The target is a pyridoxamine 5'-phosphate oxidase family protein from Actinomycetota.

Target sequence: MSQNVPLDELETAATAYGDTAYAVINSTEGAPRVTHVRTRFVGELIEILLGRGAASAARSNPSMSLVWPATADQSMSLIADGQAEVLEEPTPETAVRVRVTGAVRHRPAP

Starting nanobody, numbered sequentially rather than by an antibody scheme: DVQLQASGGGSVQAGGSLRLSCVASQNISSLFVIGWYRQVPGSQRERVALIWARLIVYAGSVEGRFTISRDNAKNSIYLQMNNLKPEDSAVYYCRAIDSSEYWGQGTQVTVSS

Predicted structure:
């Protein structure tokens, strides 16, 4: 079960979880790449740095998610789906902008 | 469009220090990523240091010896290079990312034994 989060409330909602999240990046083969990233909101965009492999994958398939897991103070996880824009040739710290297209709070399993 | 001007290179003996400067044509606080790269002839440019928001990242080979900093009022970034080694000899470039990738002209650093 999930509750919609309006995009204009996302930055405020994410602040309660801190400034890191897990990025979930689609792969061309095999399991998605999941990596822990620092996030910075700049207007309606989210800045992150991705490692070389995740950045290469995001360039090939820009659909991705950011997950802020539940904490002691936030009983639901926060999940944002969006599109990655890879701003440089991939490096171990690759600049990526994420344009969020939807967000929800997700209830933990019973 | 961002214009970058790097300076401060020179020749120094091993163990010495140099400070590189890079002046940007626009407010550096509005840029996504700013930093320093270096290139030895025949090799690709390699990242030395970058700043993103409050995060600073160094290449492992320079960690503890080099310090990147910025002065937003002067639209400048700096690279303080201490305990220089011959393998630090390279052309050093400053770089910025905003909507596109921008490079400064290089400044030569030569470290002799």
């Amino acid at each position: 079960m999930s509750q919609n989060v309006p995009l204009d409330e996302l930055e405020t909602a994410a602040t309660a979880y801190g400034d890191t999240a897990y990025a979930v990046i689609n792969s061309t083969e095999g399991a998605p790449r999941v990596t822990h990233v620092r996030t910075r909101f700049v207007g309606e965009l989210i800045e992150i740095l991705l490692g070389r492999g995740a950045a290469s994958a995001a360039r090939s398939n820009p659909s991705m998610s950011l997950v802020w897991p539940a904490t002691a103070d936030q009983s639901m996880s926060l999940i944002a789906d969006g599109q990655a824009e890879v701003l440089e040739e991939p490096t171990p710290e690759t600049a990526v902008r994420v344009r969020v297209t939807g967000a929800v709070r997700h209830r933990p399993a019973p | 469009d961002v214009q970058l001007q790097a300076s401060g290179g020179g020749s120094v003996q091993a163990g010495g220090s140099l400070r590189l400067s890079c002046v940007a044509s626009q407010n550096i606080s509005s840029l996504f990523v700013i930093g320093w790269y270096r290139q030895v002839p025949g090799s690709q440019r390699e990242r030395v240091a970058l700043i993103w928001a409050r995060l600073i990242v160094y290449a492992g080979s320079v960690e503890g010896r080099f310090t990147i900093s910025r002065d937003n009022a002067k639209n400048s970034i700096y690279l303080q290079m201490n305990n220089l080694k011959p393998e630090d000899s390279a052309v050093y470039y400053c770089r910025a990312i905003d909507s596109s990738e921008y490079w400064g002209q290089g400044t030569q650093v030569t470290v002799s034994s």

All structures and outcomes described here were predicted by computation, and none was measured in an experiment.

## Trial 1: Ile28 to Pro

The first mutation changed Ile28 to Pro in the binder's CDR1, where the isoleucine had no consistent contact with the target. The variant was predicted to bind about as strongly as the starting nanobody, which remained the working design. Proline made no lasting contact either, so this side chain probably mattered little to the interface. A salt bridge between binder Arg54 and target Asp19 disappeared at no apparent cost.

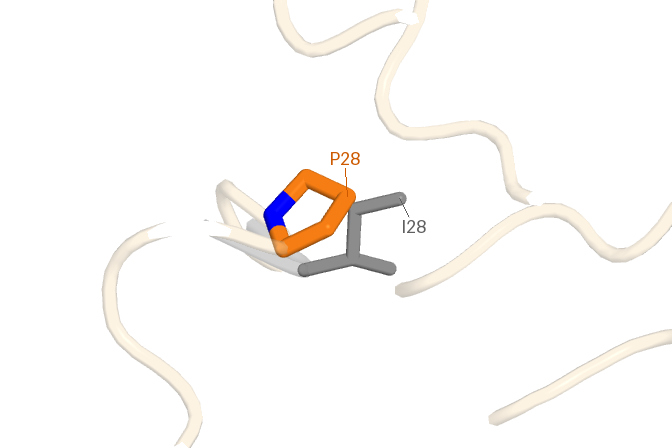
Ile28 to Pro, with the old side chain gray and the new one orange; target residues, blue in other close-ups, are too distant to appear. Dashes in these pictures mark polar contacts in a single prediction; some don't hold up in repeat predictions, and the text doesn't count them.

## Trial 2: Phe32 to Asp and Ser99 to Pro

Phe32 in CDR1 rested against target Glu47, Leu87, Ala95 and Val96, while Ser99 in CDR3 only grazed target Arg97. In silico, changing them to Asp and Pro lowered affinity sharply. No reliable binding arrangement emerged. A carboxylate would plausibly suit neither the hydrophobic patch nor the neighboring target Glu47, though proline could also have distorted CDR3.

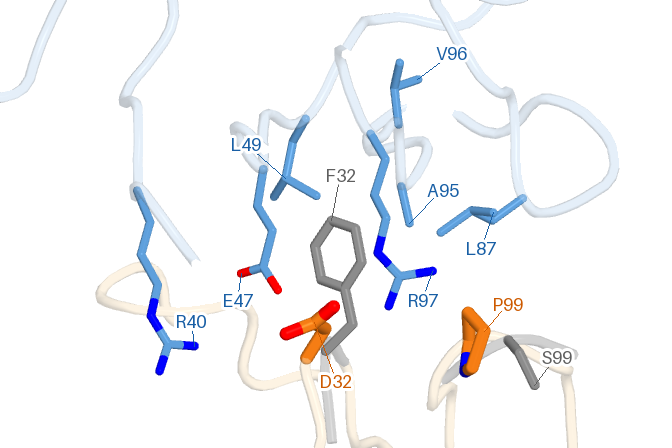
Phe32 to Asp and Ser99 to Pro, laid onto the earlier design's pose, with target Glu47, Leu87, Ala95, Val96 and Arg97.

## Trial 3: Leu50 to Tyr

Leu50 in CDR2 brushed target Leu49 and Glu93. In the Tyr variant, the predicted interaction was weakened. The binder could not be placed with confidence, so it is only a guess that the larger, stiffer ring lacked room.

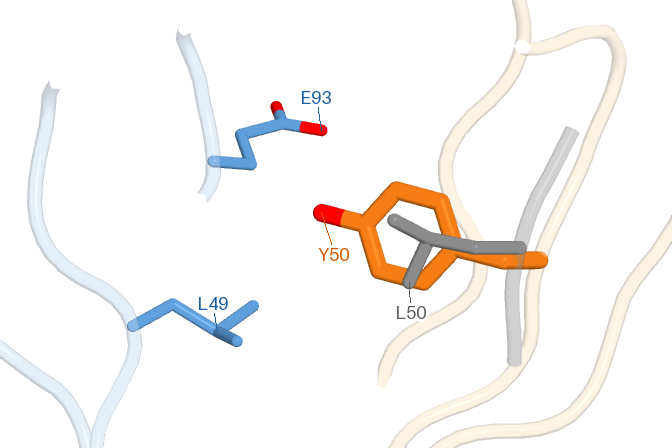
Leu50 to Tyr beside target Leu49 and Glu93.

## Trial 4: Ile97 to Arg and Ser99 to Ala

Both mutations fell in CDR3, where Ile97 lay against target Leu87, Glu88 and Ala95, and Ser99 skimmed target Arg97. With this pair, the binder was predicted to hold the target far more loosely, and no convincing complex formed. Putting a long, charged side chain against target Leu87 and Ala95 was the likelier problem, even with an acid nearby, but neither mutation was tested alone.

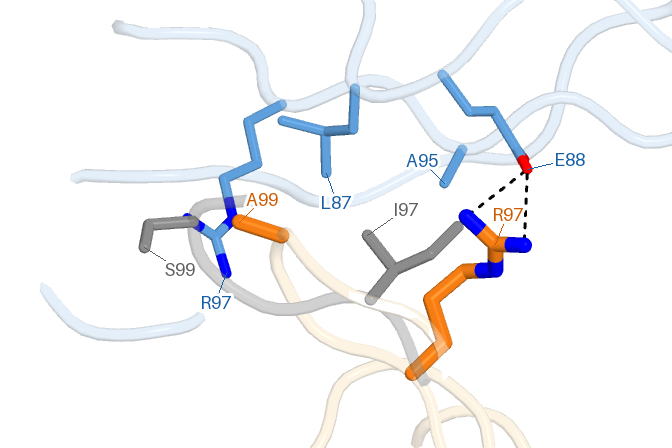
Ile97 to Arg and Ser99 to Ala, with target Leu87, Glu88, Ala95 and Arg97.

## Trial 5: Ala53 to Gln

Ala53 in CDR2 sat against target Arg40. It seemed from the prediction that the Gln variant bound less strongly than the working design. Glutamine still touched that arginine and found no new partner. The contacts did not explain the decline, although a small residue may simply fit better here.

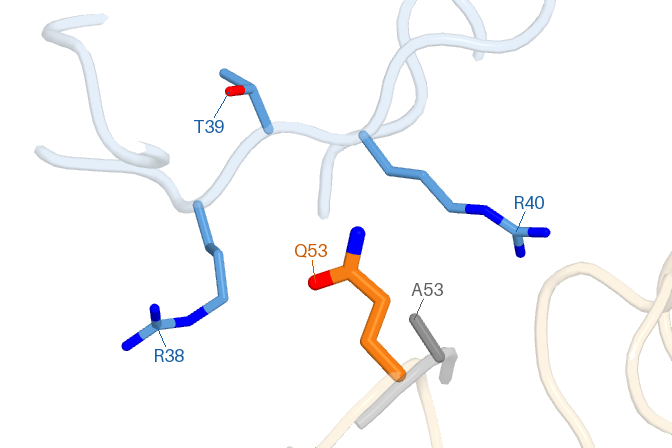
Ala53 to Gln next to target Arg38, Thr39 and Arg40.

## Trial 6: Ser99 to Gln

This time binder Ser99, with its marginal contact to target Arg97, was changed alone. Computed affinity was essentially unaltered, and the serine was kept. Glutamine reached target Leu87 and Arg97 only lightly, which suggested a rim position with space for a longer polar side chain.

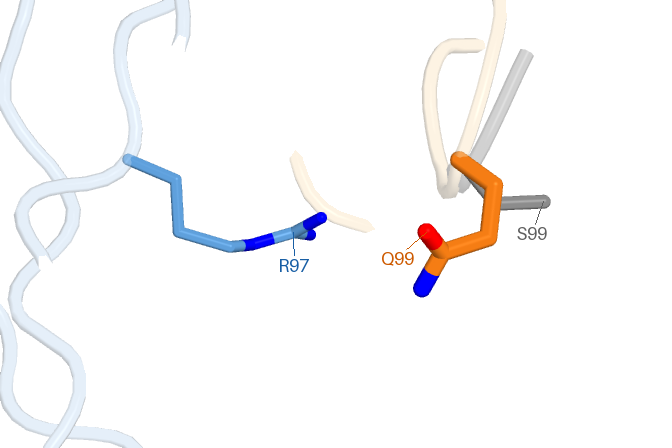
Ser99 to Gln near target Arg97.

## Trial 7: Trp52 to Asn and Ser99 to Glu

Trp52 in CDR2 spread across target Arg38, Thr39, Arg40, Glu47, Ile48 and Leu49, and hydrogen-bonded to that glutamate. Binder Ser99 lay at the edge of target Arg97. In the double variant, the modelled interaction was greatly weakened, leaving no trustworthy bound structure. Asparagine probably could not replace a broad aromatic face on these strands, although the added glutamate may have contributed.

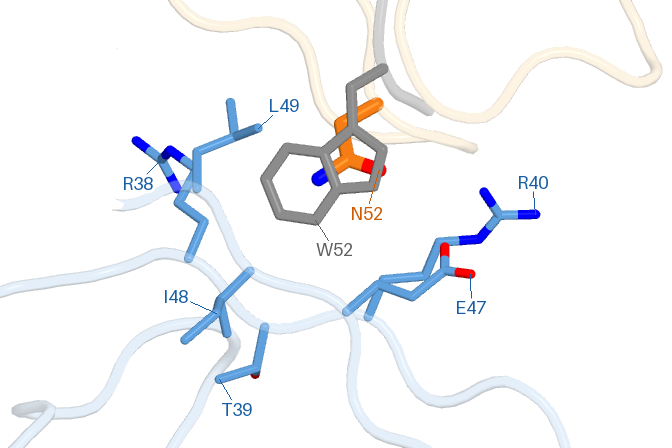
Trp52 to Asn, with target Arg38, Thr39, Arg40, Glu47, Ile48 and Leu49.

## Trial 8: Phe32 to Val

Valine replaced the binder ring that met target Glu47, Leu87, Ala95 and Val96. For this mutation, the prediction was much looser binding, with no dependable placement on the target. As a single change, it showed that Phe32 mattered in its own right. Hydrophobicity alone was apparently insufficient, and a short, branched side chain probably could not cover the patch.

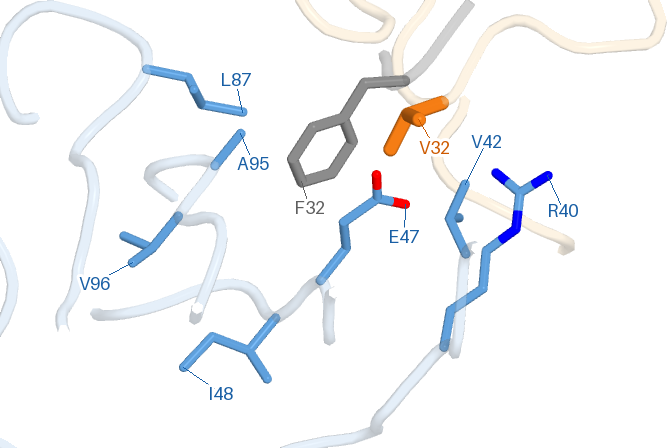
Phe32 to Val among target residues including Glu47, Leu87, Ala95 and Val96.

## Trial 9: Trp52 to Phe and Ile97 to Val

This trial trimmed binder Trp52, which covered the target strands around Arg40 and Glu47, and binder Ile97, which touched target Leu87, Glu88 and Ala95. The variant was predicted to bind less strongly than the working design.

Phe52 kept most of the packing but lost target Thr39 and the hydrogen bond to Glu47. Val97 lost target Leu87 and scarcely reached Glu88 and Ala95, while binder Leu50 settled against target Glu93. The thinner CDR3 packing was a plausible cause, but this trial could not separate the mutations.

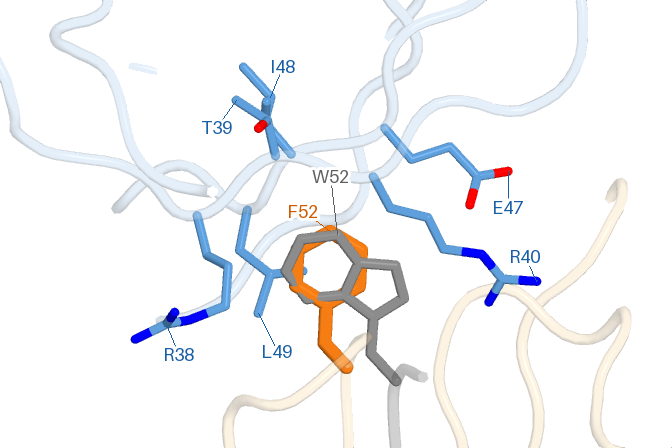
Trp52 to Phe against target Arg38, Thr39, Arg40, Glu47, Ile48 and Leu49.

## Trial 10: Asp98 to Leu

Asp98 in CDR3 made a backbone hydrogen bond to target Arg97. In silico, Asp98 to Leu raised affinity, and the variant became the working design.

Leucine retained the backbone bond, while the bridge from binder Arg54 to target Asp19 dropped out. No new contact accounted for the gain. Since the aspartate had formed no salt bridge, replacing it may have removed the cost of partly burying an unpaired charge.

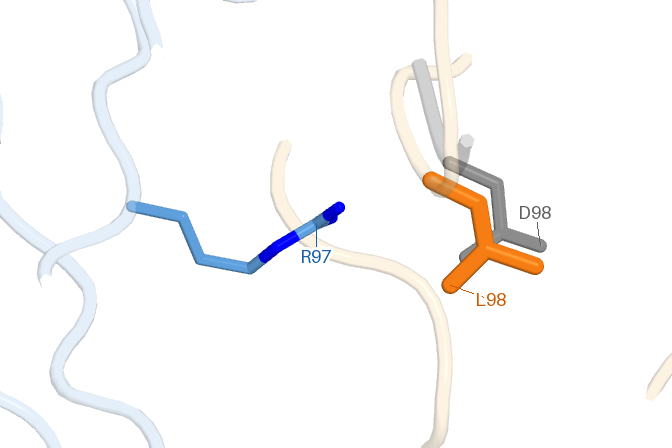
Asp98 to Leu alongside target Arg97.

## Trial 11: Leu55 to Asp

Leu55 in CDR2 made only glancing contact with target Leu49. In the Asp variant, the predicted interaction was weakened, so the mutation was not kept.

Asp55 packed against target Arg38 and formed a salt bridge with it, and binder Leu31 gained a backbone hydrogen bond to target Arg40. However, binder Trp52 lost its hydrogen bond to target Glu47, and binder Arg47 lost its packing against target Glu93. The new ion pair may have come with a shift that cost more than it returned.

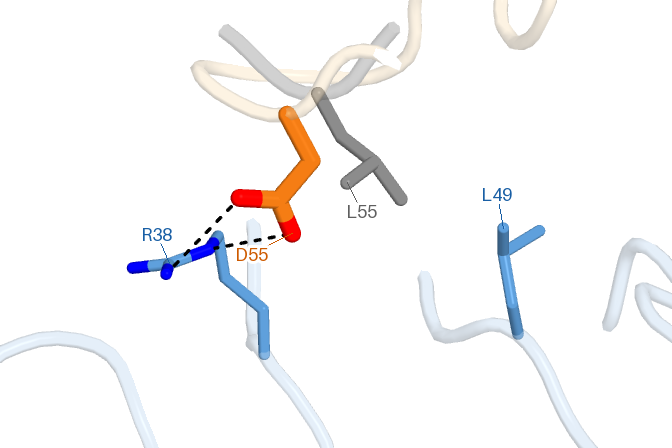
Leu55 to Asp with target Arg38 and Leu49.

## Trial 12: Trp52 to Phe and Ser99 to Asn

In the working design, Trp52 still spanned the target strands and hydrogen-bonded to target Glu47, while Ser99 lightly touched target Glu85, Leu87 and Arg97. With Phe and Asn in their places, the binder was predicted to bind more tightly. Both were carried forward alongside Leu98.

Phe52 gave up the hydrogen bond and target Thr39 but held Arg38, Arg40, Glu47, Ile48 and Leu49. Asn99 merely brushed target Leu87 and Arg97. Elsewhere, binder Leu31 gained a backbone hydrogen bond to target Arg40, Phe32 reached target Ile48, and Leu50 closed onto target Glu93. The smaller ring may have let its neighbors seat better, though the credit belongs to the pair. The result also cast suspicion on Val97 in trial 9.

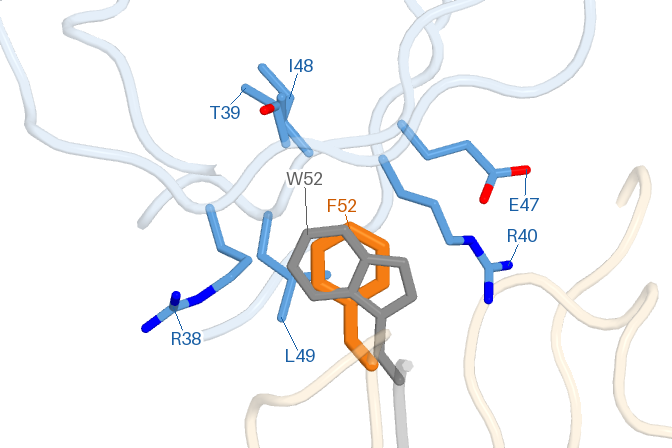
Trp52 to Phe, shown with target Arg38, Thr39, Arg40, Glu47, Ile48 and Leu49.

## Trial 13: Phe32 to Tyr and Arg95 to Tyr

Binder Phe32 now contacted target Glu47, Ile48, Leu87, Ala95 and Val96, and Arg95 in CDR3 formed a salt bridge with target Glu88. The double Tyr variant seemed, in the prediction, to bind far less strongly than the working design. Its bound geometry was uncertain. An extra hydroxyl may have crowded the snug site at position 32, and tyrosine at 95 could not supply a positive charge. Either or both could have been responsible.

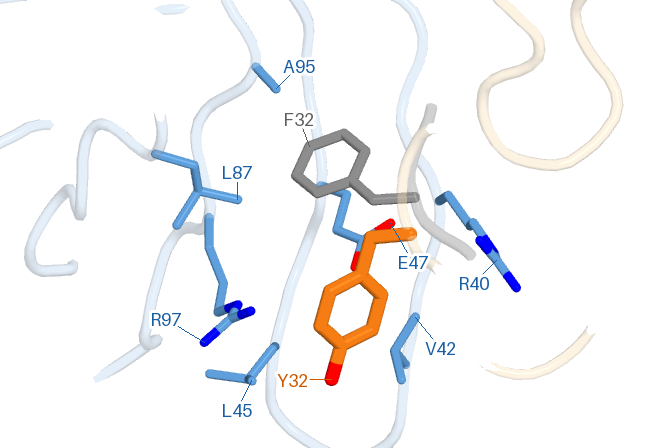
Phe32 to Tyr, with target residues including Val42, Leu45, Glu47, Leu87 and Ala95.

## Trial 14: Arg54 to Phe

In the working design, Arg54 in CDR2 again bridged to target Asp19, while lying near the like charge of target Arg38. Arg54 to Phe lowered the computed affinity. The ring found no stable partner, and binder Leu50 lost its packing against target Glu93. Any relief from charge repulsion apparently failed to make up for the lost contacts.

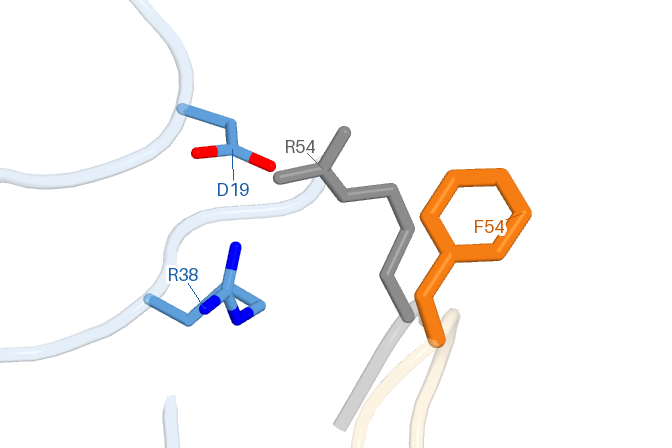
Arg54 to Phe near target Asp19 and Arg38.

## Trial 15: Leu55 to Asp

The mutation from trial 11 returned on a binder now carrying Phe52 and Asn99, in which Leu55 just grazed target Arg38 and Leu49. The predicted interaction was strengthened, and the variant became the working design.

Asp55 again packed against target Arg38 and formed the salt bridge. This time nothing was lost elsewhere, and binder Arg54 also came to rest against target Arg38, perhaps helped by the nearby negative charge. Phe52 had no side-chain hydrogen bond to sacrifice, which may explain why the same mutation fared differently in the two backgrounds.

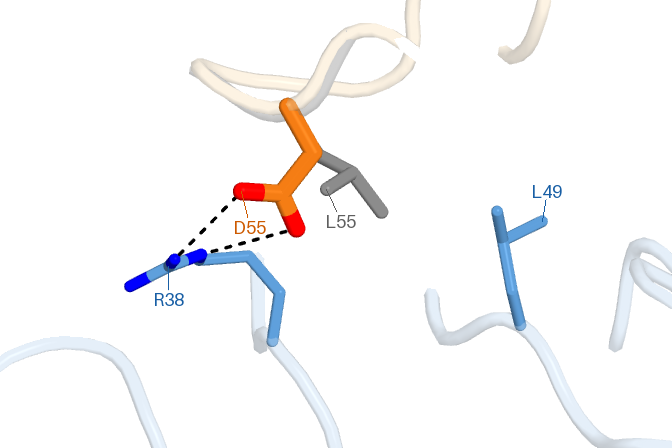
Leu55 to Asp beside target Arg38 and Leu49.

## Trial 16: Arg54 to Asn

Binder Arg54 now paired with target Asp19 and leaned on target Arg38 despite their shared charge. With Asn there, the modelled binding was looser, and the arginine was kept. Asparagine made no persistent contact. Since both an aromatic and a small polar replacement fell short, arginine's reach and charge probably mattered.

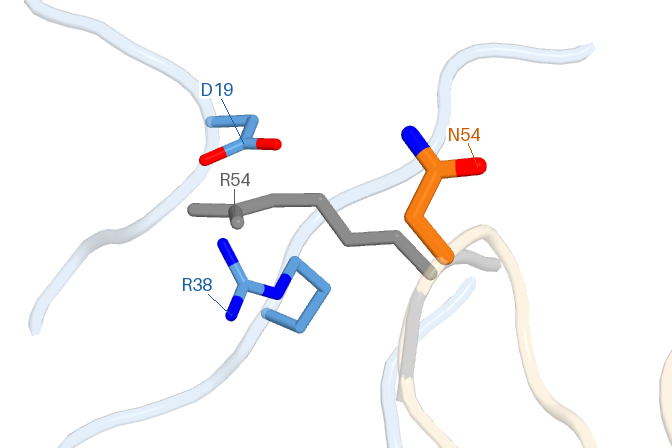
Arg54 to Asn with target Asp19 and Arg38.

## The final design and what the target favors

The best design came from trial 15 and combined Trp52 to Phe, Leu55 to Asp, Asp98 to Leu and Ser99 to Asn. It was predicted to bind far better than the starting nanobody, with a confidently modelled interface.

Final sequence: DVQLQASGGGSVQAGGSLRLSCVASQNISSLFVIGWYRQVPGSQRERVALIFARDIVYAGSVEGRFTISRDNAKNSIYLQMNNLKPEDSAVYYCRAILNSEYWGQGTQVTVSS

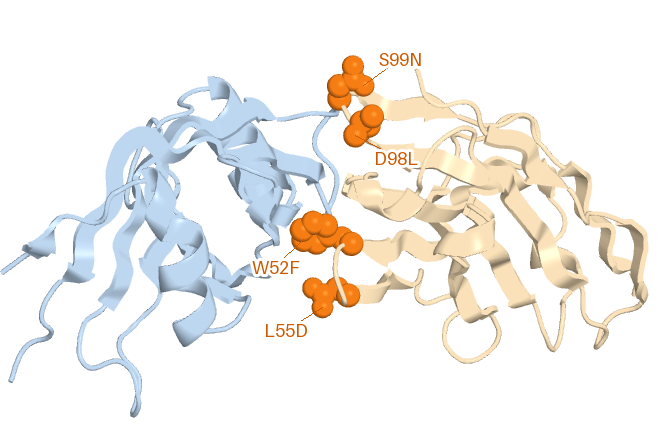
The whole final complex, with the target pale blue, the binder pale orange and the side chains that differ from the start as orange spheres.

The predictions favored a hydrophobic center built from binder Phe32, Ile97 and an aromatic residue at 52. Phe32 and Ile97 shared the patch around target Leu87 and Ala95, while the ring at 52 covered the strands bearing target Arg38, Arg40 and Glu47 through Leu49. Phenylalanine served there in the best design, without tryptophan's hydrogen bond.

Around that center, they favored complementary charges: binder Arg54 with target Asp19, and binder Asp55 with target Arg38, the latter only once Phe52 and Asn99 were present. The final design also paired framework Arg47 with target Glu93 and binder Arg95 with target Glu88, though neither was tested alone. In CDR3, Leu was preferred to Asp at 98, where the hydrogen bond ran through the backbone, and 99 accepted neutral polar residues.

The predictions argued against shrinking binder Phe32, placing Tyr at 50 or Gln at 53, and replacing Arg54. Charged or more polar residues at 32, 52 and 97 also looked unfavorable, although that evidence came only from paired mutations. A new salt bridge was favored only when the surrounding contacts survived it.